The surface covered by this antibody Fv lies on a DUF504 domain-containing protein from Flavobacteriia. It centres on a helix bearing lysines and arginines, with glutamates at one end, and extends across neighbouring strands to the C-terminus. All structures and binding outcomes described here are computed, not measured.

Target sequence: MSEISKVVKTQSVHDSVYDRAELVEKELIPAMKFPVEEVLLTEEERKQRARKIHRATSLGNLEKHKVHIVFEDNNGLKKTSTTIWAQTEKKIVLKGGNSIPVHRIWEVVI

Starting Fv: VH: QVQLQESGPGLVKPSETLSLTCTVSGFSVSDYDLHWVRQAPGKGLEWLGVIYRQGKTYYNTPFTSRLTISVDTSKNQFSLKLSSVTAADTAVYYCAREEMSSLDHWGQGTLVTVSS VL: EIVLTQSPDFQSVTPKEKVTITCRASQSVDSLLHWYQQKPDQSPKLLIKNAKKLESGIPSRFSGSGSGTDFTLTINSLEAEDAATYYCQQSVSGPDTFGQGTKLEIK

Folding the sequences together gives this model.
Amino acid sequence: MSEISKVVKTQSVHDSVYDRAELVEKELIPAMKFPVEEVLLTEEERKQRARKIHRATSLGNLEKHKVHIVFEDNNGLKKTSTTIWAQTEKKIVLKGGNSIPVHRIWEVVI
Amino acid sequence: QVQLQESGPGLVKPSETLSLTCTVSGFSVSDYDLHWVRQAPGKGLEWLGVIYRQGKTYYNTPFTSRLTISVDTSKNQFSLKLSSVTAADTAVYYCAREEMSSLDHWGQGTLVTVSS
Amino acid sequence: EIVLTQSPDFQSVTPKEKVTITCRASQSVDSLLHWYQQKPDQSPKLLIKNAKKLESGIPSRFSGSGSGTDFTLTINSLEAEDAATYYCQQSVSGPDTFGQGTKLEIK
Repeated sequence: MSEISKVVKTQSVHDSVYDRAELVEKELIPAMKFPVEEVLLTEEERKQRARKIHRATSLGNLEKHKVHIVFEDNNGLKKTSTTIWAQTEKKIVLKGGNSIPVHRIWEVVI
Repeated sequence: QVQLQESGPGLVKPSETLSLTCTVSGFSVSDYDLHWVRQAPGKGLEWLGVIYRQGKTYYNTPFTSRLTISVDTSKNQFSLKLSSVTAADTAVYYCAREEMSSLDHWGQGTLVTVSS
Repeated sequence: EIVLTQSPDFQSVTPKEKVTITCRASQSVDSLLHWYQQKPDQSPKLLIKNAKKLESGIPSRFSGSGSGTDFTLTINSLEAEDAATYYCQQSVSGPDTFGQGTKLEIK
């Protein structure tokens, strides 16, 4: 069910994790708990995520551009609007120094 | 079912603004990152820019001062304006949709000639 | 800006033969390199995405390989309809770029 649901959602023009995620301030992130499970099931999705993070980091460093980062803690889908300052293999670092583990990021929307 | 179609004048005078519209069907312009690419006669593909689905634009370096890409969600269209054109801007212009970093659907292309 | 350099620029080939086209990137694009086919007077068509993944509806005689900076498009048993210009493309860093193209003609 969840994999069929993900395939339908990925192929559906009208439904996205972005729209379902609740907007939160990035200052709330340190109190969140993140499961160890990777949210993206395919390598293609994970490479697309990495590409968007790279582009968003470049735009943030050059133009201070804010992006929406859609992610999932143990309480559900959330998004935050901020600048990505840097990326390590395991996390992104946001404006102000907070971080989100990459494996919990559904997408970066520019 | 997914379709993109370019439209606009085929002839533009030097120093004027080239204006094209891409009409899409089978998807919403608000759900995808959307690109313009051109090809001068007998030459290769040249990327012009993208409009991301949240509305941010990013243009190829030579075009940053002359190019505007915009979207009209109510008409399910996105557009290109290129100001101050010269003969070097004569090309076939393509709109394209991005899916997972690749350009999976392209319009048929429209030739724009810049000539007196 | 990432420069993509294709080789060869032009190749005249016999049907049923194997054709190899290369694309070299000036810096790593990981596996985020795509291949397009453009037949005369037509728009480009996506063939291979992410270096190796065949797009739906594309014949299995097309394949892609590589990662990092060196990539290959292979046509295993060329058909007459494969006469076209082939482009590689990346969108990882800076402006998106295309290779200069490789034109294949049938002898």

Numbering is sequential along each chain. Binder residues are marked VH or VL, and unmarked residues belong to the target. Each design is built on, and compared with, the best so far, called the incumbent.

In the VH Tyr52His + VH Gln54His variant, predicted recognition of the target is far poorer than in the starting Fv. Originally, the tyrosine hydrogen-bonds to Arg55 and rests against Ile110, while the glutamine contacts Tyr18, Val109 and Ile110. The variant cannot be placed reliably on the target, and neither histidine can be blamed alone.

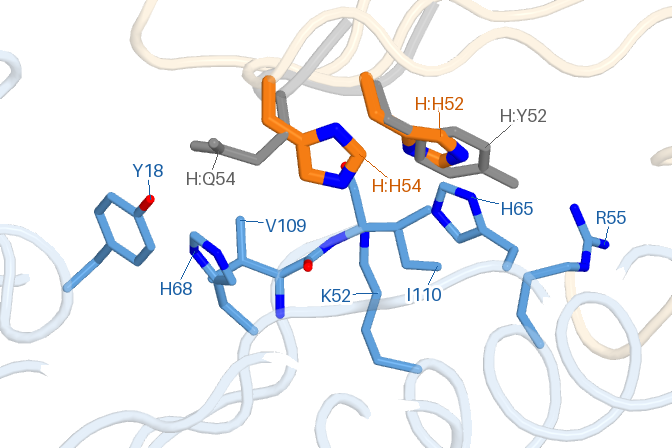
VH Tyr52His + VH Gln54His, overlaid on the earlier pose, with old side chains gray, new ones orange and target residues, including Tyr18, Arg55 and Ile110, blue. Throughout, dashed lines are the polar contacts of just the one model drawn; the text follows the consensus of the predictions, so the two can differ.

VL Gly94Glu is a probable improvement. The glycine's backbone hydrogen bond to Arg55 gives way to packing against that residue. VL Ser91 gains a backbone hydrogen bond to Arg55 and VH Arg53 pairs with Asp15, although VH Tyr58 leaves Arg55. An acid plausibly suits these basic surroundings, and this design becomes the incumbent.

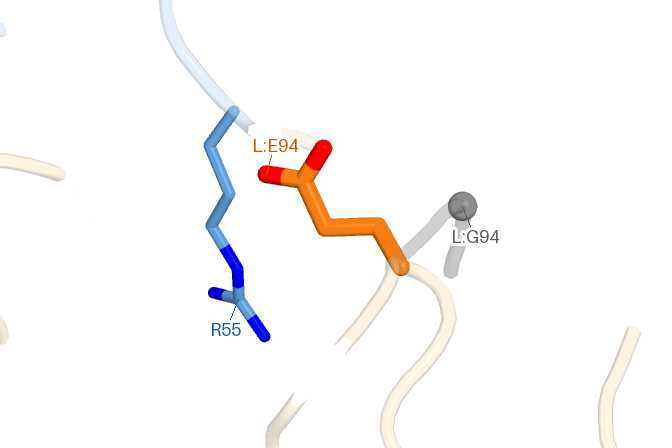
VL Gly94Glu beside Arg55.

Swap in VH Tyr52Phe and the Fv is predicted to be a weaker binder. The ring lies against Arg55 and Ile110, but without a hydroxyl it cannot hydrogen-bond to Arg55. That loss is a likely cause, though several other contacts also shift.

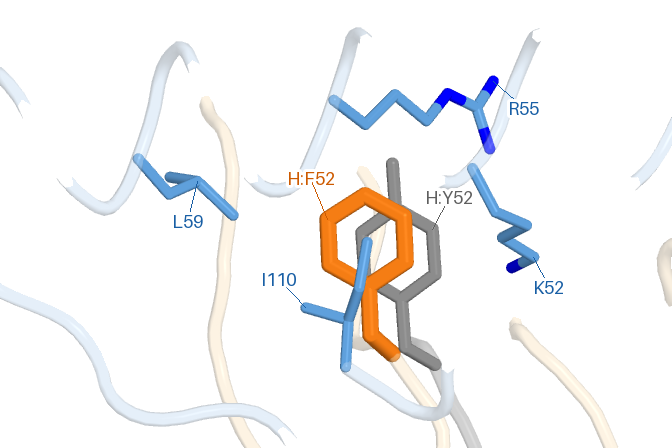
VH Tyr52Phe with Arg55 and Ile110.

With VL Ser91Glu, modelled binding weakens sharply. The serine's backbone hydrogen-bonds to Arg51 and Arg55, whereas the variant yields no dependable complex. Despite its complementary charge, glutamate may be too long or too costly to bury here.

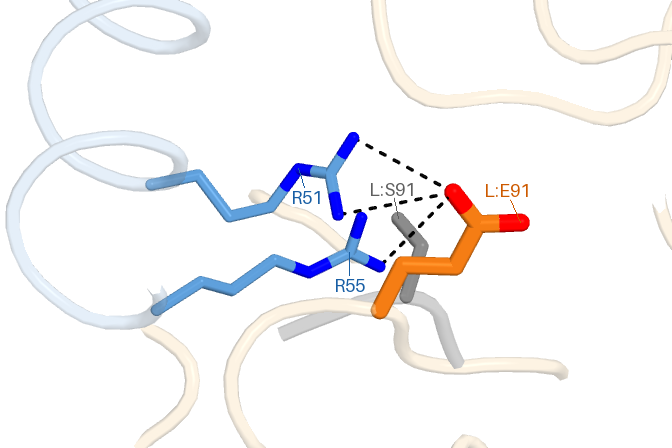
VL Ser91Glu with Arg51 and Arg55.

The VL Asp96Ala variant probably binds much less strongly. Alanine cannot reproduce the aspartate's salt bridge to Arg55, and the Fv's placement becomes uncertain, suggesting that this charge pair is an anchor.

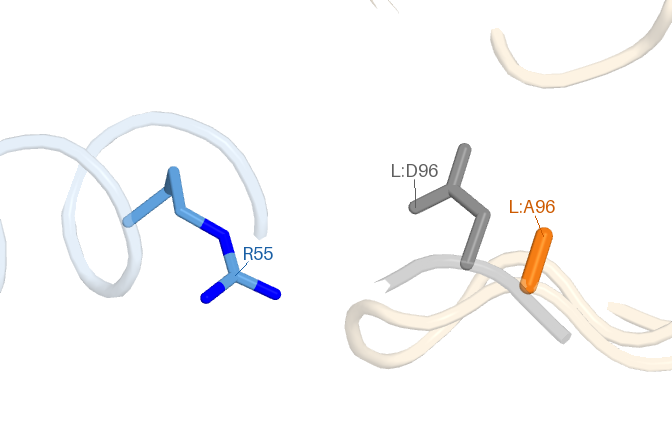
VL Asp96Ala near Arg55.

Against the incumbent, VH Asp31Arg likely wins on binding. The aspartate only grazes Asp15, whereas arginine lies against it and forms a salt bridge with Asp19. VH Gln54 also gains contact with His68, and VL Asn50 with Glu44. A long, positive side chain appears to suit this acidic patch, and the change is carried forward.

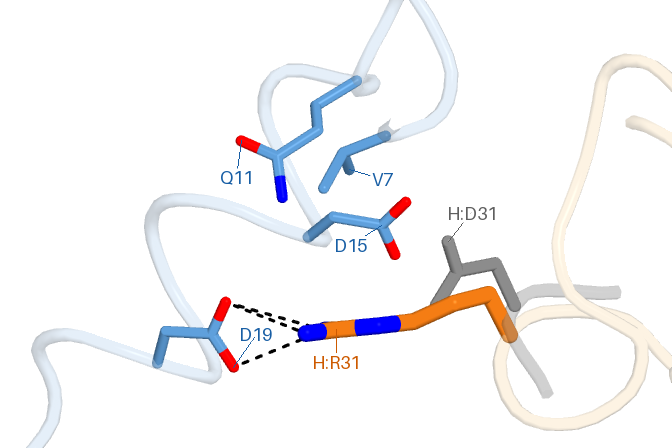
VH Asp31Arg with Asp15 and Asp19.

In the VL Leu32Tyr + VL Ser91Val variant, computed recognition improves over the incumbent. Tyrosine keeps the leucine's contact with Arg51, adds packing against Lys47 and hydrogen-bonds to that lysine's backbone. Valine preserves the serine's backbone hydrogen bonds to Arg51 and Arg55 while adding nonpolar contact with Arg51. Nearby, Glu44 trades its hydrogen bond with VL Asn50 for a salt bridge with VL Lys49. Fuller packing along the helix may explain the gain, but the two contributions cannot be separated. Both changes are kept.

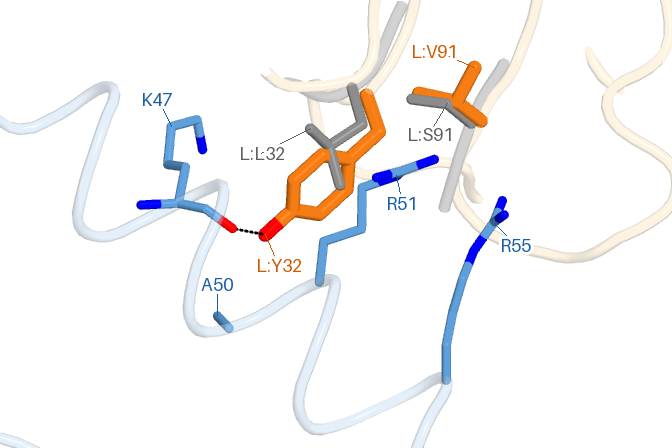
VL Leu32Tyr + VL Ser91Val with Lys47, Arg51 and Arg55.

VL Asp96Gln is a probable impairment. The salt bridge to Arg55 disappears, leaving the glutamine in marginal contact with Arg51. Together with the alanine result, this suggests that polarity only partly substitutes for negative charge.

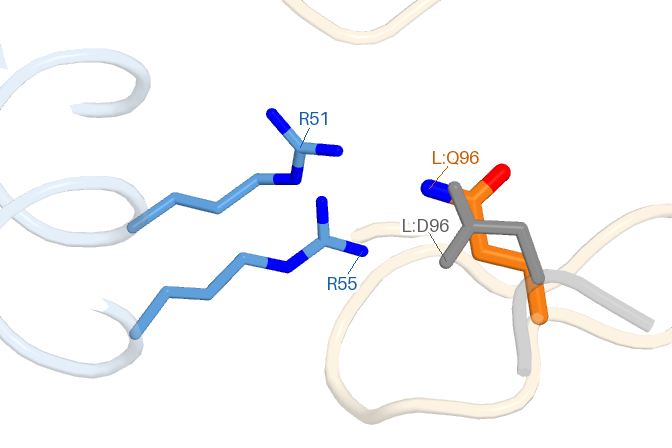
VL Asp96Gln near Arg51 and Arg55.

Swap in VH Asp33Glu and the Fv is expected to bind much like the incumbent. Either acid forms a salt bridge with Lys52, so the extra methylene seems tolerated. The aspartate stays.

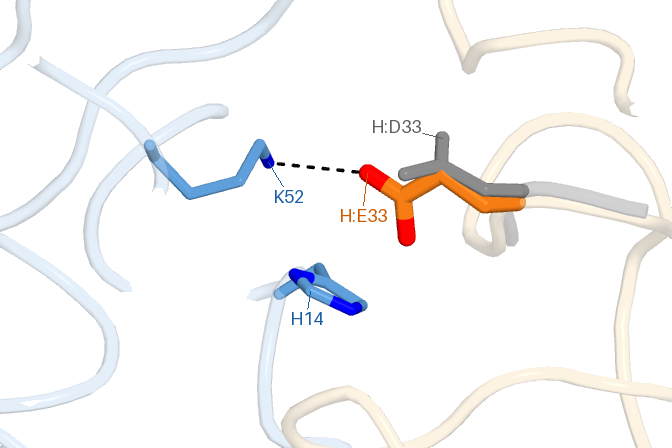
VH Asp33Glu with His14 and Lys52.

With VL Tyr32Arg, predicted binding weakens greatly. Arginine still meets Arg51 but loses the tyrosine's packing and hydrogen bond at Lys47, and VH Gln54 loses hydrogen bonds to His68 and Val109. Positive charge beside Lys47 and Arg51 probably adds repulsion.

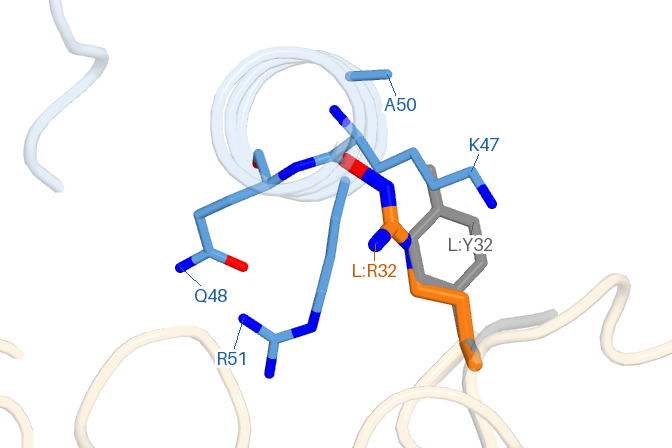
VL Tyr32Arg with Lys47 and Arg51.

The VH Asp33Asn + VL Ser31Tyr variant probably binds far less strongly. In the incumbent, the aspartate pairs with Lys52 and the serine hydrogen-bonds to Lys47. No trustworthy arrangement emerges for the variant, so lost charge, added bulk or both could be responsible.

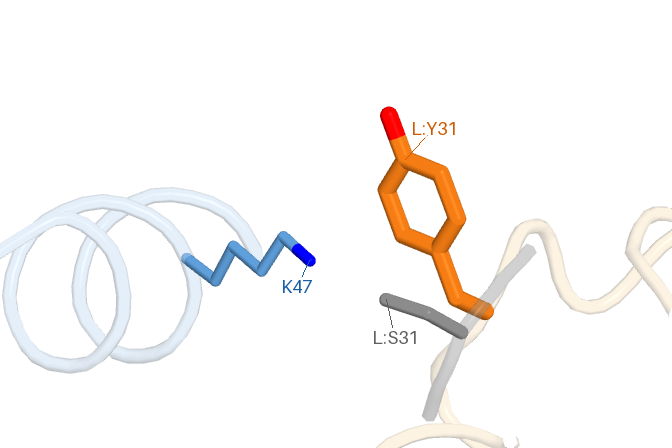
VL Ser31Tyr beside Lys47.

Against the incumbent, VH Tyr52Ile + VL Lys49Asp likely loses heavily on binding. The changes remove the ring that meets Arg55 and Ile110, and reverse the charge of a framework lysine paired with Glu44. Either could be harmful, and the new contacts cannot be assigned with confidence.

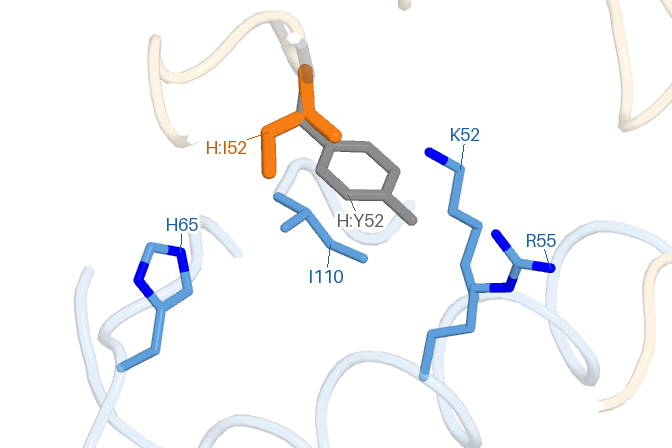
VH Tyr52Ile, overlaid on the earlier pose, near Arg55 and Ile110.

In the VH Tyr52Leu variant, predicted recognition is far poorer than in the incumbent. No convincing binding mode remains. Leucine is hydrophobic but offers neither the hydroxyl for Arg55 nor a flat ring against Ile110, and the milder loss with phenylalanine suggests that the ring itself matters.

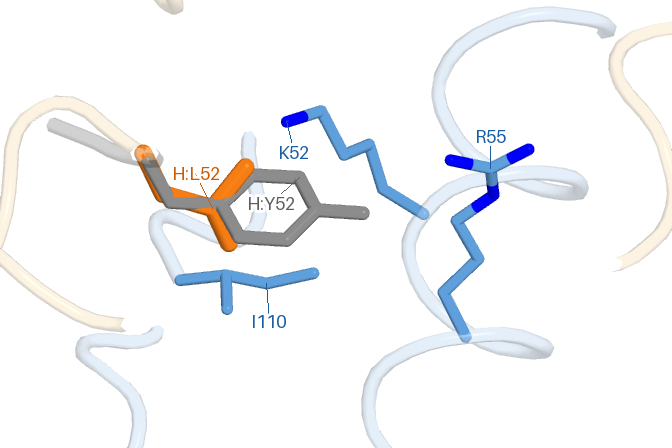
VH Tyr52Leu, overlaid on the earlier pose, near Lys52, Arg55 and Ile110.

VH Asp33Tyr is a probable impairment, and a large one. Tyrosine lies against Lys52 and hydrogen-bonds to the Ile110 backbone, but the aspartate's salt bridge is gone. VL Ser31 also releases Lys47, and VL Lys49 releases Glu44. The new contacts apparently cannot repay these losses.

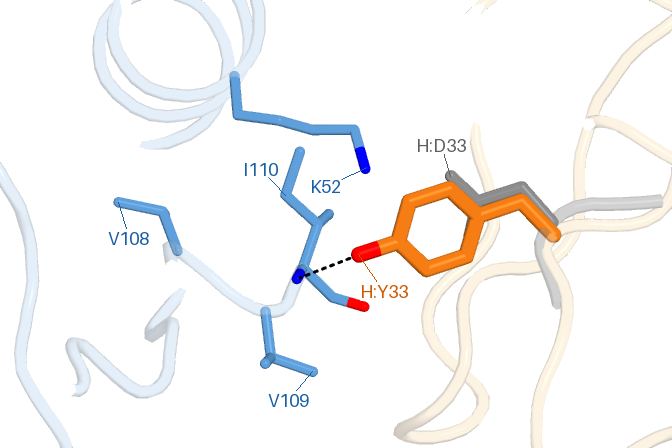
VH Asp33Tyr with Lys52 and Ile110.

Swap in VL Lys49Arg and the Fv is predicted to bind about as well as the incumbent. Arginine keeps the salt bridge to Glu44 while VL Lys53 loses its own, perhaps because they compete for the carboxylate. The change is not adopted.

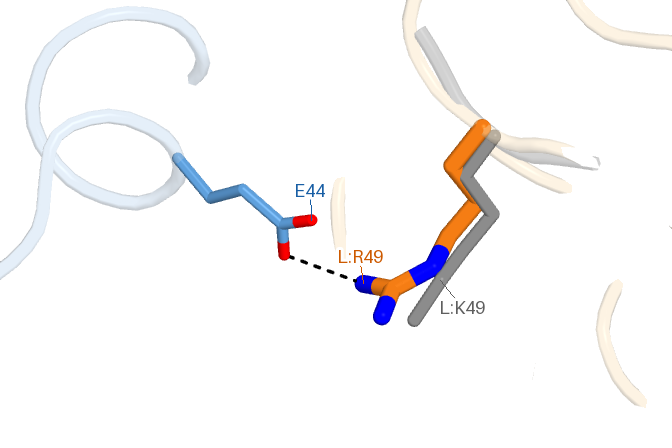
VL Lys49Arg beside Glu44.

With VH Tyr52Phe + VH Met100Asp, computed binding weakens severely. Phenylalanine touches Leu59 and Ile110 but again lacks the hydrogen bond to Arg55. Where methionine lies across Glu44, Glu45 and Gln48, aspartate holds on to Gln48 and brings negative charge close to Glu44, which loses its bridge to VL Lys49. Repulsion plausibly compounds the missing hydroxyl, although the aspartate is not tested alone.

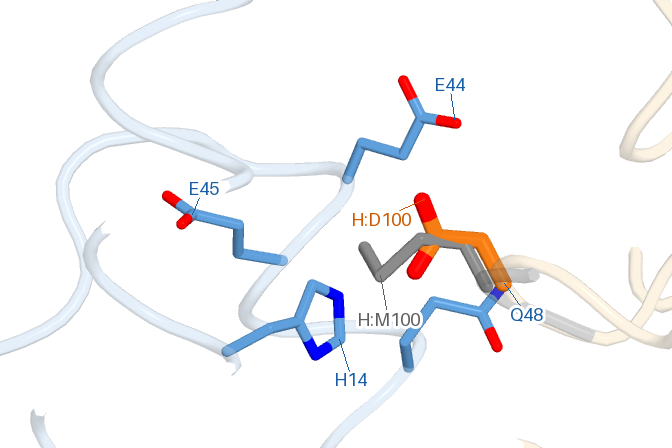
VH Met100Asp with Glu44, Glu45 and Gln48.

The VH Gln54Gly variant probably binds about as strongly as the incumbent. Glutamine packs against and hydrogen-bonds to His68, Val109 and Ile110, whereas glycine merely brushes the latter two. VH Lys56 takes over the backbone pairing with Ile110, which may compensate, but the contacts do not fully explain the tie. The glutamine is retained.

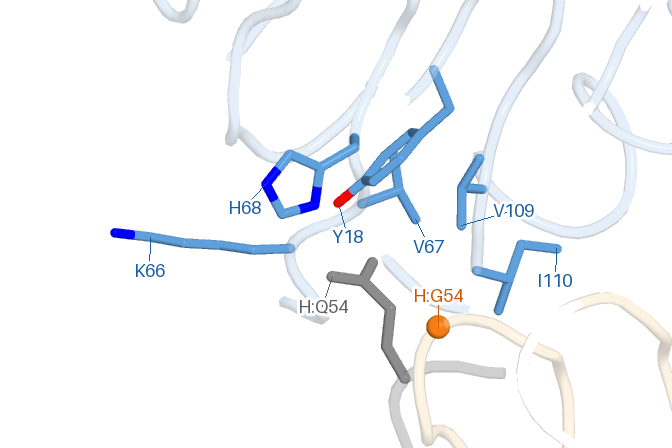
VH Gln54Gly with His68, Val109 and Ile110.

Against the incumbent, VL Tyr32Pro likely loses on binding. Proline maintains contact with Arg51 but gives up Lys47, as does neighbouring VL Ser31. The penalty is smaller than with arginine, possibly because proline adds no positive charge.

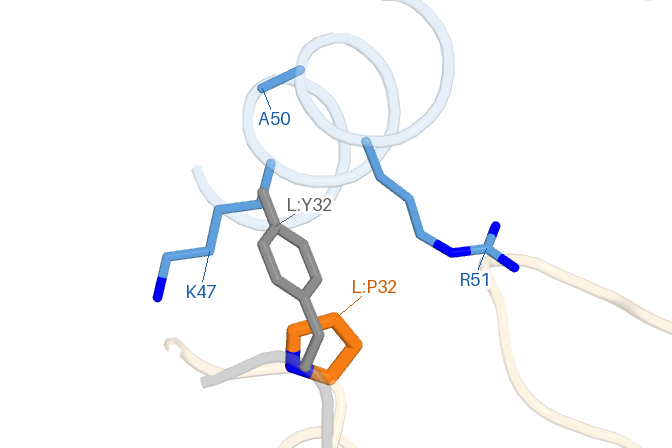
VL Tyr32Pro with Lys47, Ala50 and Arg51.

The best design of the series is VH Asp31Arg + VL Leu32Tyr + VL Ser91Val + VL Gly94Glu. Its interface is modelled with confidence, and its predicted binding is far better than that of the starting Fv.

Its sequence: VH: QVQLQESGPGLVKPSETLSLTCTVSGFSVSRYDLHWVRQAPGKGLEWLGVIYRQGKTYYNTPFTSRLTISVDTSKNQFSLKLSSVTAADTAVYYCAREEMSSLDHWGQGTLVTVSS VL: EIVLTQSPDFQSVTPKEKVTITCRASQSVDSYLHWYQQKPDQSPKLLIKNAKKLESGIPSRFSGSGSGTDFTLTINSLEAEDAATYYCQQVVSEPDTFGQGTKLEIK

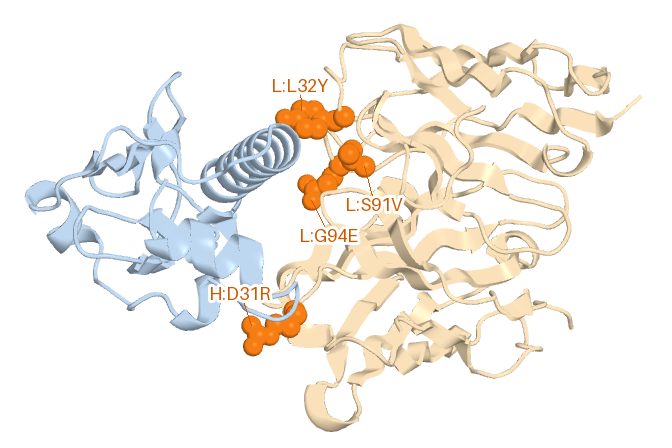
The whole final complex, with the target pale blue, the binder pale orange and side chains that differ from the start as orange spheres.

The predictions favor a binder that meets the target's basic helix with well-placed acids and close packing. Lys52 calls for aspartate or glutamate at VH position 33. Arg55 is best served by VL Asp96, the ring and hydroxyl of VH Tyr52, and VL Glu94, which also forms a salt bridge with it in the best design. Around Lys47 and Arg51, the uncharged pair VL Tyr32 and VL Val91 is preferred, alongside the bridge from VH Glu98 to Arg51. The acidic flanks favor positive residues: VH Arg31 for Asp19, and lysine or arginine at VL position 49 for Glu44. VH Gln54, despite its extensive contacts, can give way to glycine.

The same predictions argue against neutralizing the acids at VH position 33 or VL position 96, replacing either tyrosine, or bringing like charges together, as at VL position 32 and possibly VH position 100. Opposite charge alone is not enough, since glutamate at VL position 91 fares badly even beside two target arginines.